# Reading a minibinder interface on a Pantoea antirestriction protein

The binder covers a mostly helical surface of an antirestriction protein from Pantoea, where hydrophobic side chains lie among charged ones and beside a short, serine-bearing loop.

Target sequence: MQEMNQARFAEGDARMSFLPMLFSSDFLRSEVNVYHYAERFLEGYKGGFWEFVQLPNGGGFMQPPGKEYRFQNPENWTDMIVSAEAAGIILTALVLNHRSWMHSHHDQEELCAHFCERYEQLMVYADTHTEGGAVFRALD

Starting binder, 67 residues: NKKEELIEIMEKAIKAQKQVLKEMEELVESGELDREEADMLVDEYKKLVGGYEEFVEMLKEEVRKAQ

The two are predicted to dock like this:
Amino acid sequence: MQEMNQARFAEGDARMSFLPMLFSSDFLRSEVNVYHYAERFLEGYKGGFWEFVQLPNGGGFMQPPGKEYRFQNPENWTDMIVSAEAAGIILTALVLNHRSWMHSHHDQEELCAHFCERYEQLMVYADTHTEGGAVFRALD
Amino acid sequence: NKKEELIEIMEKAIKAQKQVLKEMEELVESGELDREEADMLVDEYKKLVGGYEEFVEMLKEEVRKAQ
């Protein structure tokens, strides 16, 4: 039996277990960081219902509501229109990367390793995504 | 066993976040953190913690009933 190779929205109880599986015991802070990055980087973002996207290779990402966003980060000269899915990949990757660094510097080796694994799983998905180029540019 | 592992992960996260909220209140009382800024952040975290606490209690009841 072959495993499904498509991303899937978490539904029902899977939504409540998604963030602990993505961010382990750091999931409350990580979730809030994702929302704050959305406020910072997505023009016109005003909250809403996020989808939790499960990846076939493990891990996942949080996807903001809507269809598309202007992603702006002056620090790396990024200003582009991306789908909500690509925006979610970018924001989740930024949090995974930033907080893996923080875990490393606070001697939380298991959390750091977990975040690095989730980051790598997300980058594998992004590499096959039609917007992969935009994702990688935004994370530069 | 999966439910028990999830409960453990979630309770650890909730406990850590509640300690952060308590420290923020102490910083506001000492004047080191702005009241308005802290209250907005505290409210955001309290809503999230509350939702997950309800879910954890549901999981614990399910574990009890399965035994």

On the target, Met16, Leu19, Pro20, Phe27, Leu28 and Val32 supply the nonpolar surface, Asp13, Arg29 and Glu31 carry charge, and Ser24 and Ser25 sit in the loop. The binder meets them with two helices.

Every structure and effect described here is a computed prediction, not a measurement. Each step mutates the parent, the best design so far, and is compared with it.

## Step 1

Q: Would changing Tyr52 to Phe hurt the binder's grip on the target?

A: Yes, it is predicted to weaken binding. Tyr52, on helix 2, rests against target Met16, Phe27 and Leu28. Phe lacks only the hydroxyl, yet the variant cannot be placed reliably, so contacts offer no explanation. Tyr stays.

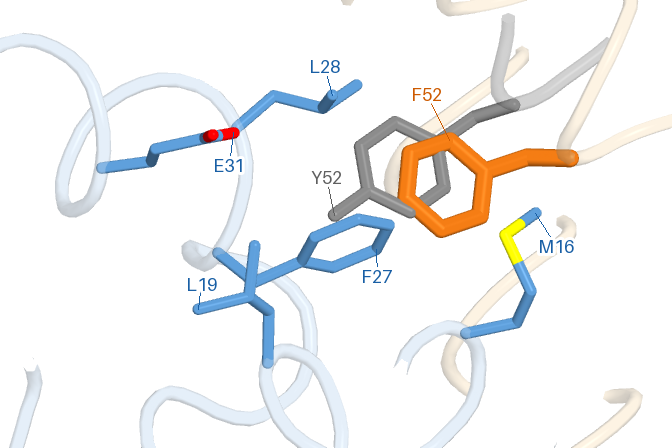
Tyr52 to Phe beside target Met16, Leu19, Phe27, Leu28 and Glu31, with the old side chain gray, the new one orange and target residues blue. These views use one predicted model apiece and draw its polar contacts as dashes; some don't hold up in repeat predictions, and the text doesn't count them.

## Step 2

Q: What's the binding verdict on Ala13 to His?

A: Unfavorable: much weaker predicted binding. Ala13, on helix 1, fits against target Ser25 and Phe27. With His the binding position becomes uncertain, perhaps because a ring cannot fit where a methyl group does. Ala stays.

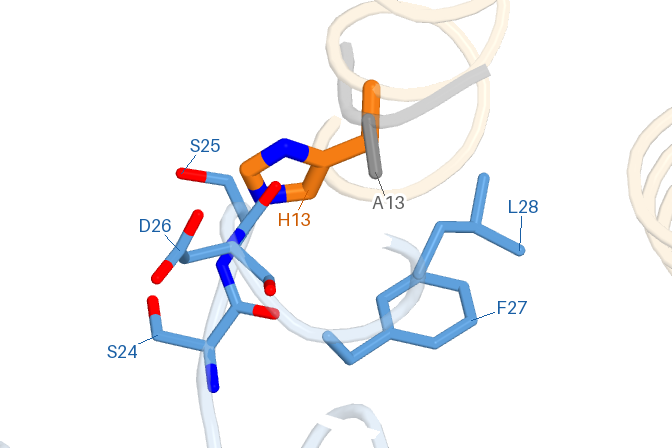
Ala13 to His, overlaid on the parent's pose, near target Ser24, Ser25, Asp26, Phe27 and Leu28.

## Step 3

Q: Is binding lost with Val20 to Glu?

A: No, a gain is predicted. Val20, on helix 1, only grazes target Arg29, whereas the longer, negatively charged Glu forms a salt bridge with it. That pairing probably accounts for the gain, and Glu20 joins the parent.

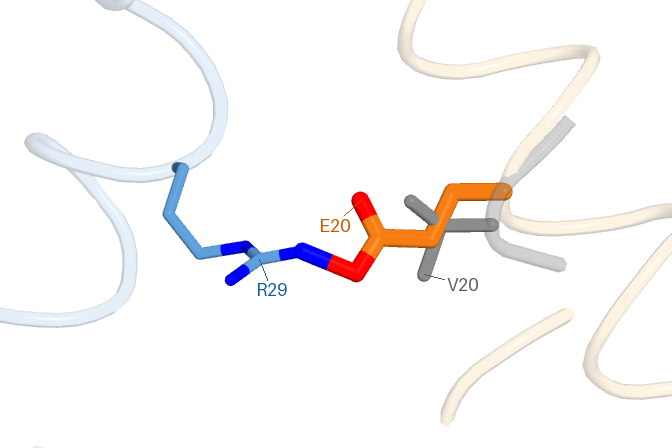
Val20 to Glu beside target Arg29.

## Step 4

Q: Would Met10 to Asn loosen the binder's hold?

A: Yes, modelled binding weakens sharply. Met10, on helix 1, lies against target Pro20 and Phe27, and the Asn variant has no dependable placement. A short, polar amide is probably a poor partner for those nonpolar rings. Met stays.

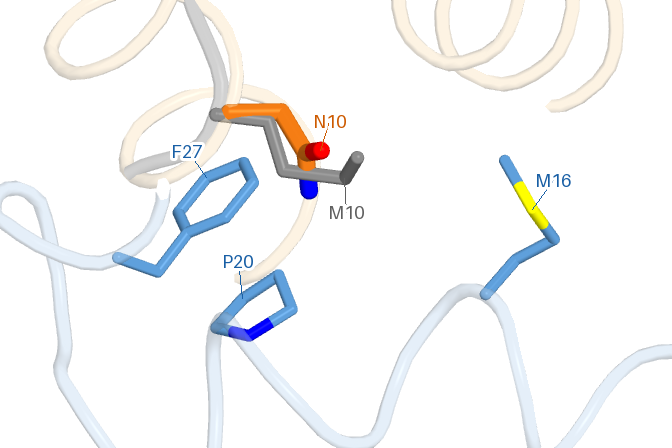
Met10 to Asn with target Met16, Pro20 and Phe27.

## Step 5

Q: What's the verdict on Tyr52 to Glu?

A: Unfavorable: weaker computed binding. Of Tyr's three target partners, Glu keeps Phe27 but loses Met16 and Leu28, and contacts shift along both binder helices. A carboxylate seems ill suited to covering this hydrophobic patch, and the parent is unchanged.

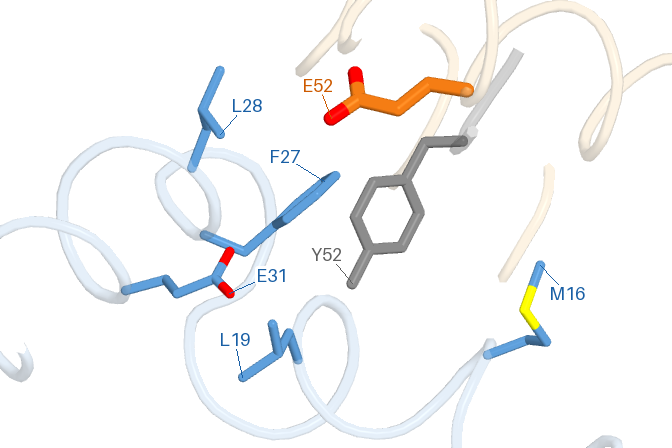
Tyr52 to Glu among target Met16, Leu19, Phe27, Leu28 and Glu31.

## Step 6

Q: Does Val49 to Ile cost any binding?

A: No, predicted binding improves greatly, and Ile49 is carried forward. Both side chains, on helix 2, only brush target Leu28, so the contacts do not explain the gain. The extra carbon may improve local packing, or Ile may suit the helix better.

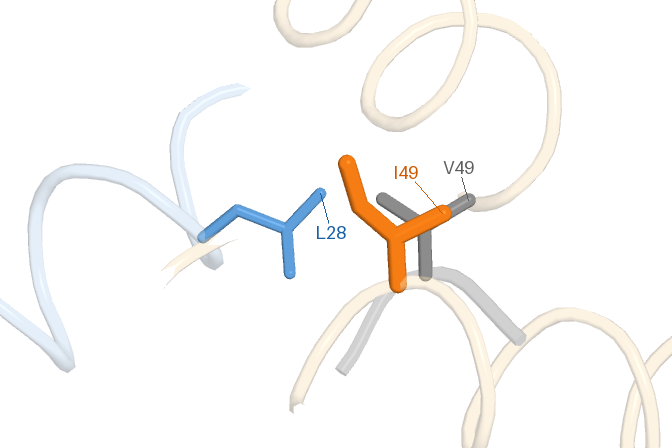
Val49 to Ile beside target Leu28.

## Step 7

Q: Would Lys12 to Asn, Gln17 to Asp and Leu48 to Pro together hurt the grip?

A: Yes, binding is expected to weaken, and none is kept. On helix 1, Asn12 retains little of Lys's contact with target Ser25. Asp17 still meets target Leu28 and gains a salt bridge to target Arg29, but binder Glu20 loses its own. On helix 2, position 48 moves from target Glu31 to Leu28. Proline may distort that helix, though no single mutation can be blamed.

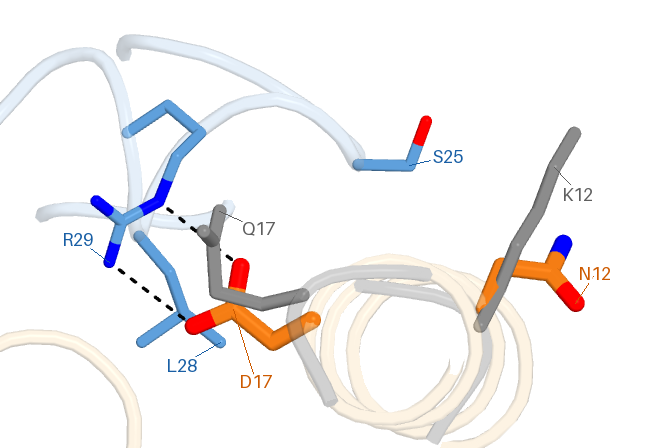
Gln17 to Asp and Lys12 to Asn with target Ser25, Leu28 and Arg29.

## Step 8

Q: How does binding fare with Gly51 to Ala?

A: Unfavorably: the prediction is weaker binding, so Gly stays. Either residue at this helix 2 position makes only glancing contact with target Met16. Ala usually stabilizes helices, and the contacts leave this loss unexplained.

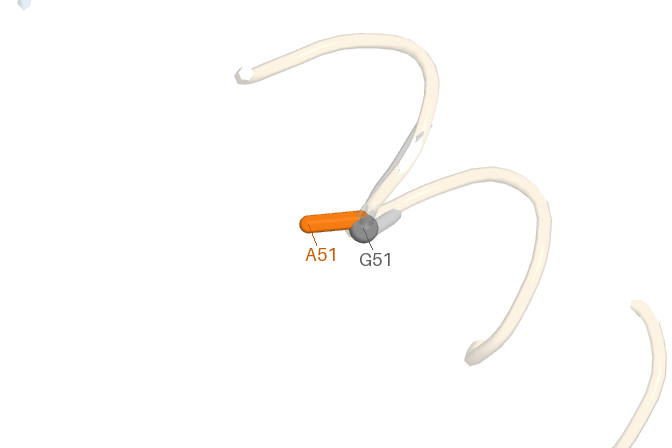
Gly51 to Ala, with no target residue near enough to draw.

## Step 9

Q: Is binding lost with Ala16 to Ser?

A: No, it is essentially preserved in the prediction. Binder Ala16, on helix 1, has no consistent target contact, and Ser just reaches target Arg29, apparently too lightly to matter. The parent keeps Ala.

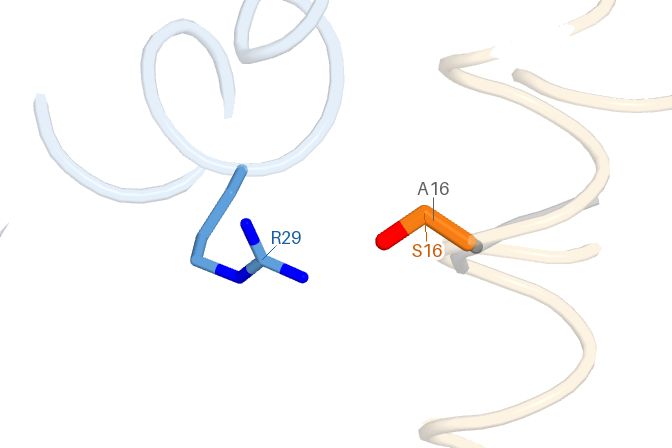
Ala16 to Ser near target Arg29.

## Step 10

Q: Would combining Ala13 to Gly, Leu21 to Ile and Tyr52 to Phe hurt the grip?

A: No, it is predicted to improve it, and all three enter the parent. Gly13 only skims target Ser25, Phe27 and Leu28, where Ala presses on the first two. Position 21, also on helix 1, remains off the interface. Phe52 keeps Tyr's partners and adds target Leu19, while binder Ile49 settles against target Leu28.

Phe52 alone is unfavorable in step 1, so context appears to matter. Gly13 may allow a closer approach, but the parent has also changed since then, and no variant isolates the cause.

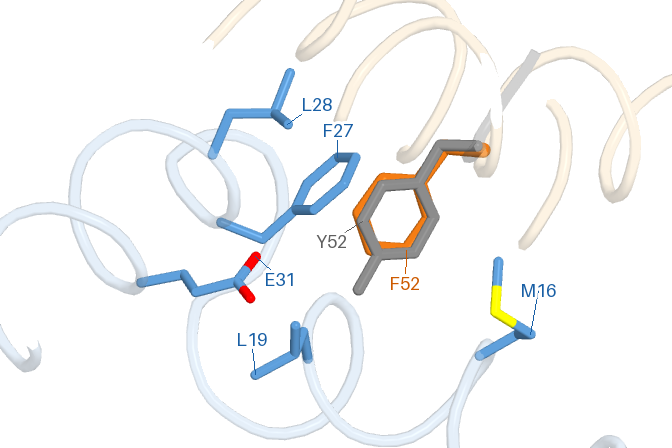
Tyr52 to Phe among target Met16, Leu19, Phe27, Leu28 and Glu31.

## Step 11

Q: What's the binding verdict on Phe55 to Tyr?

A: Indifferent: no real change is predicted. Both rings, on helix 2, lie against target Asp13 and Met16, suggesting that the hydroxyl adds little. Phe stays.

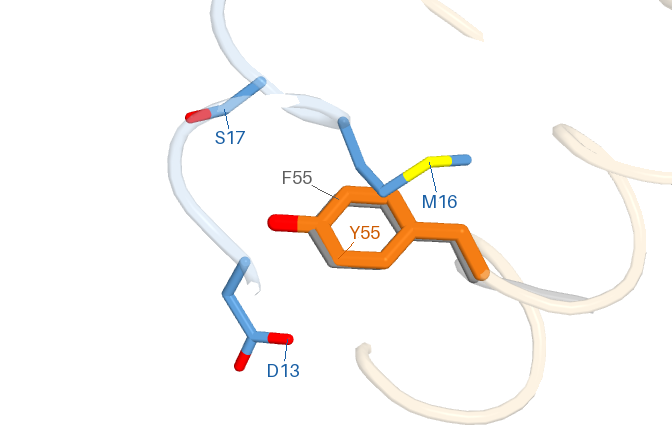
Phe55 to Tyr with target Asp13, Met16 and Ser17.

## Step 12

Q: Is binding lost with Glu44 to Ile, Leu48 to Met and Phe55 to Asn?

A: Yes, computed binding declines, and these helix 2 mutations are dropped. Ile44 has less contact than Glu with target Val32, while Met48 adds that residue to its partners. Asn55 keeps target Met16 but loses target Asp13.

Despite some new contacts elsewhere, binder Phe52 leaves target Met16 and Leu19, and binder Ile49 leaves target Leu28. This looser central packing may explain the decline, but it cannot be traced to one mutation.

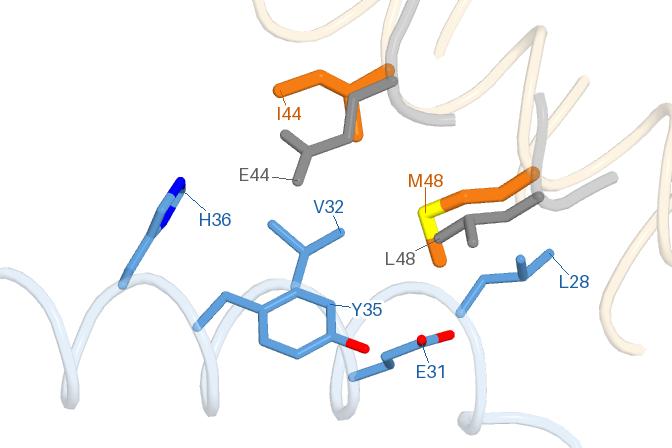
Leu48 to Met and Glu44 to Ile with target Leu28, Glu31, Val32, Tyr35 and His36.

## Step 13

Q: Would Leu48 to Tyr weaken the binder's hold?

A: Yes, weaker binding is predicted, so Leu stays. Tyr keeps Leu's contacts with target Leu28 and Glu31 and adds a hydrogen bond to the latter. However, binder Tyr45, Ile49 and Phe52 lose their packing against target Arg29, Leu28 and Leu19, respectively. The bulky ring probably costs its neighbors more than the new bond repays.

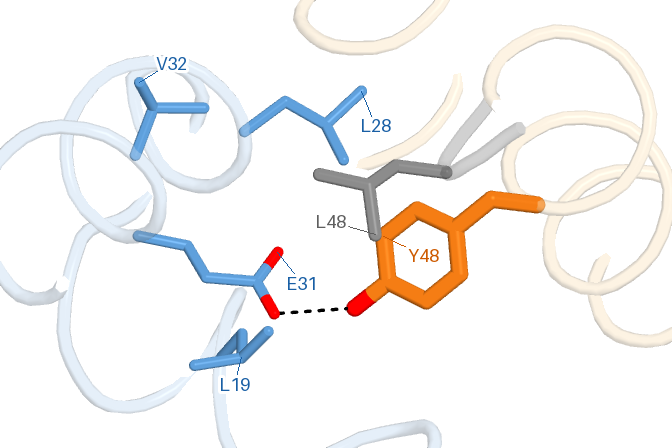
Leu48 to Tyr with target Leu19, Leu28, Glu31 and Val32.

## Step 14

Q: What's the verdict on Glu44 to Arg?

A: Indifferent: modelled binding is about the same, and Glu stays. Arg preserves the contact with target Val32, adding a hydrogen bond to target His36 and a salt bridge to target Glu39. The cost of desolvating and ordering a long side chain may offset those bonds.

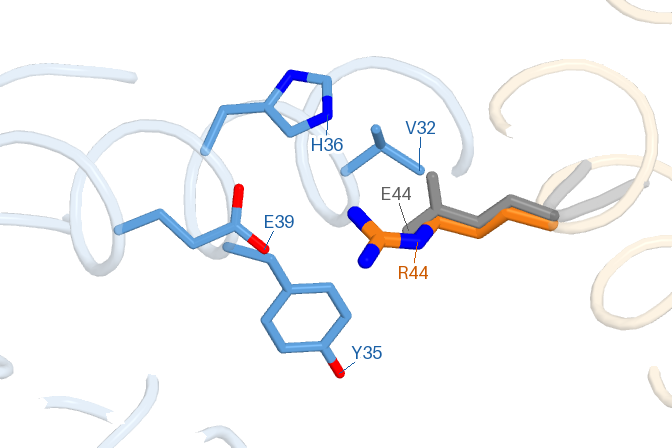
Glu44 to Arg with target Val32, Tyr35, His36 and Glu39.

## Step 15

Q: Does binding suffer with Ala16 to Ser, Tyr45 to Phe and Gly51 to Lys?

A: No, it is predicted to be roughly preserved, and the parent stands. Ser16 finds no regular partner. Phe45, on helix 2, covers target Leu28, Arg29 and Val32 just as Tyr does. Lys51 makes fuller contact than Gly with target Met16, while binder Ile49 loses its packing against target Leu28, so gains and losses may cancel.

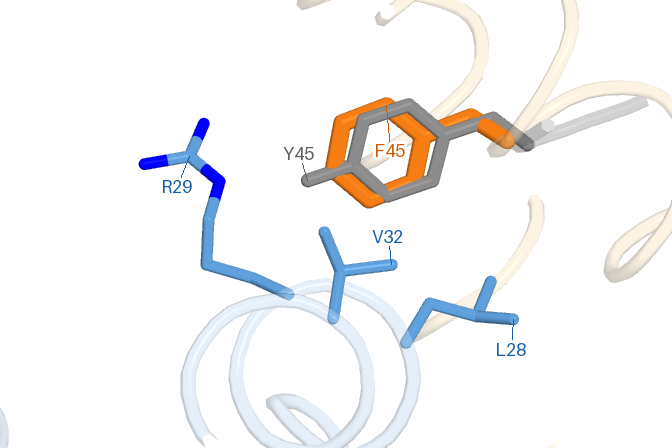
Tyr45 to Phe beside target Leu28, Arg29 and Val32.

## Step 16

Q: Would Gly50 to Arg hurt the grip?

A: No, binding is expected to hold steady. Neither residue at this helix 2 position consistently touches the target, which probably explains why added size and charge are tolerated. Gly stays.

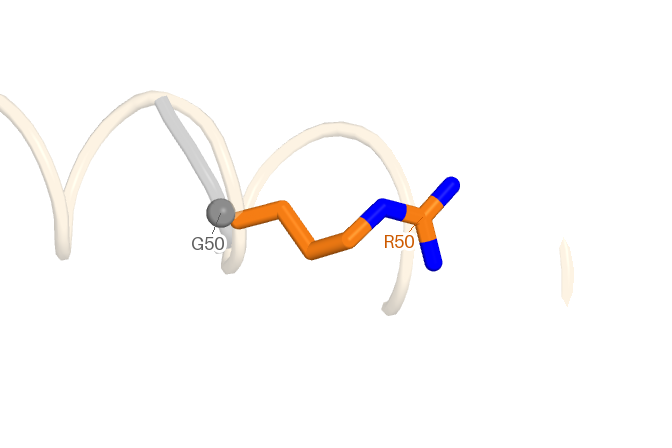
Gly50 to Arg, with no target residue close enough to show.

## Step 17

Q: What's the verdict on Ala16 to Ser in the current parent?

A: Indifferent: predicted binding hardly changes. Neither side chain has a lasting target contact, and the result agrees with step 9. Ala stays.

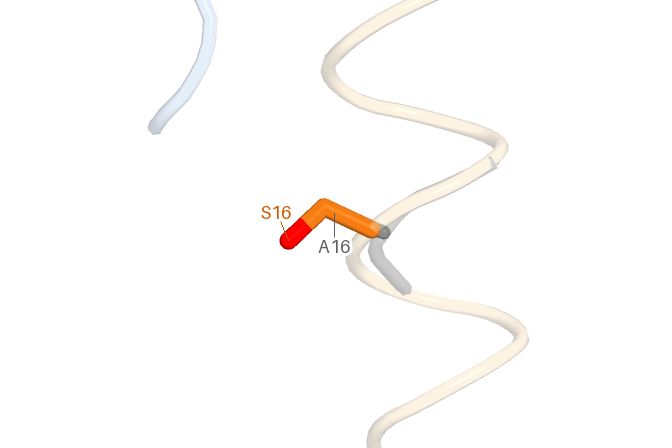
Ala16 to Ser, with no target residue within drawing range.

## What this target wants from a binder

The best design is the parent formed in step 10, with far better predicted binding than the start and a confidently modelled interface. It carries Ala13 to Gly, Val20 to Glu, Leu21 to Ile, Val49 to Ile and Tyr52 to Phe.

Final binder: NKKEELIEIMEKGIKAQKQEIKEMEELVESGELDREEADMLVDEYKKLIGGFEEFVEMLKEEVRKAQ

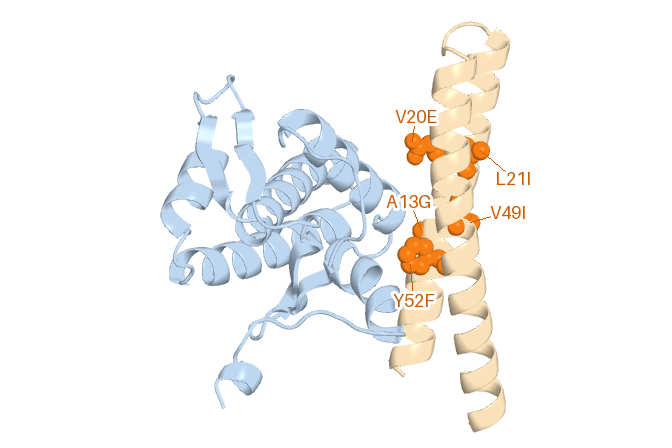
The final complex, with the target pale blue, the binder pale orange and side chains that differ from the start as orange spheres.

The predictions favor a hydrophobic center. Binder Met10 covers target Pro20 and Phe27, binder Leu48 and Ile49 meet target Leu28, and an aromatic ring at binder position 52 spans target Met16, Leu19, Phe27 and Leu28. Phe is favored there in the final combination, though not alone in the starting design. Rings at binder positions 45 and 55 extend the coverage to target Val32 and Asp13, and either Phe or Tyr appears acceptable.

Around that center, the predictions favor Glu at binder position 20, paired with target Arg29, and a very small residue at binder position 13. Binder Ile9 and Lys12 line the target's serine loop, while binder positions 16, 44 and 50 tolerate the single mutations tried.

They disfavor Asn or Glu in place of the central Met or ring, bulk at binder positions 13 and 48, and Ala at 51. Proline within helix 2 is also suspect, though untested alone. New polar bonds bring no assured gain in predicted binding, especially when they disturb the central packing.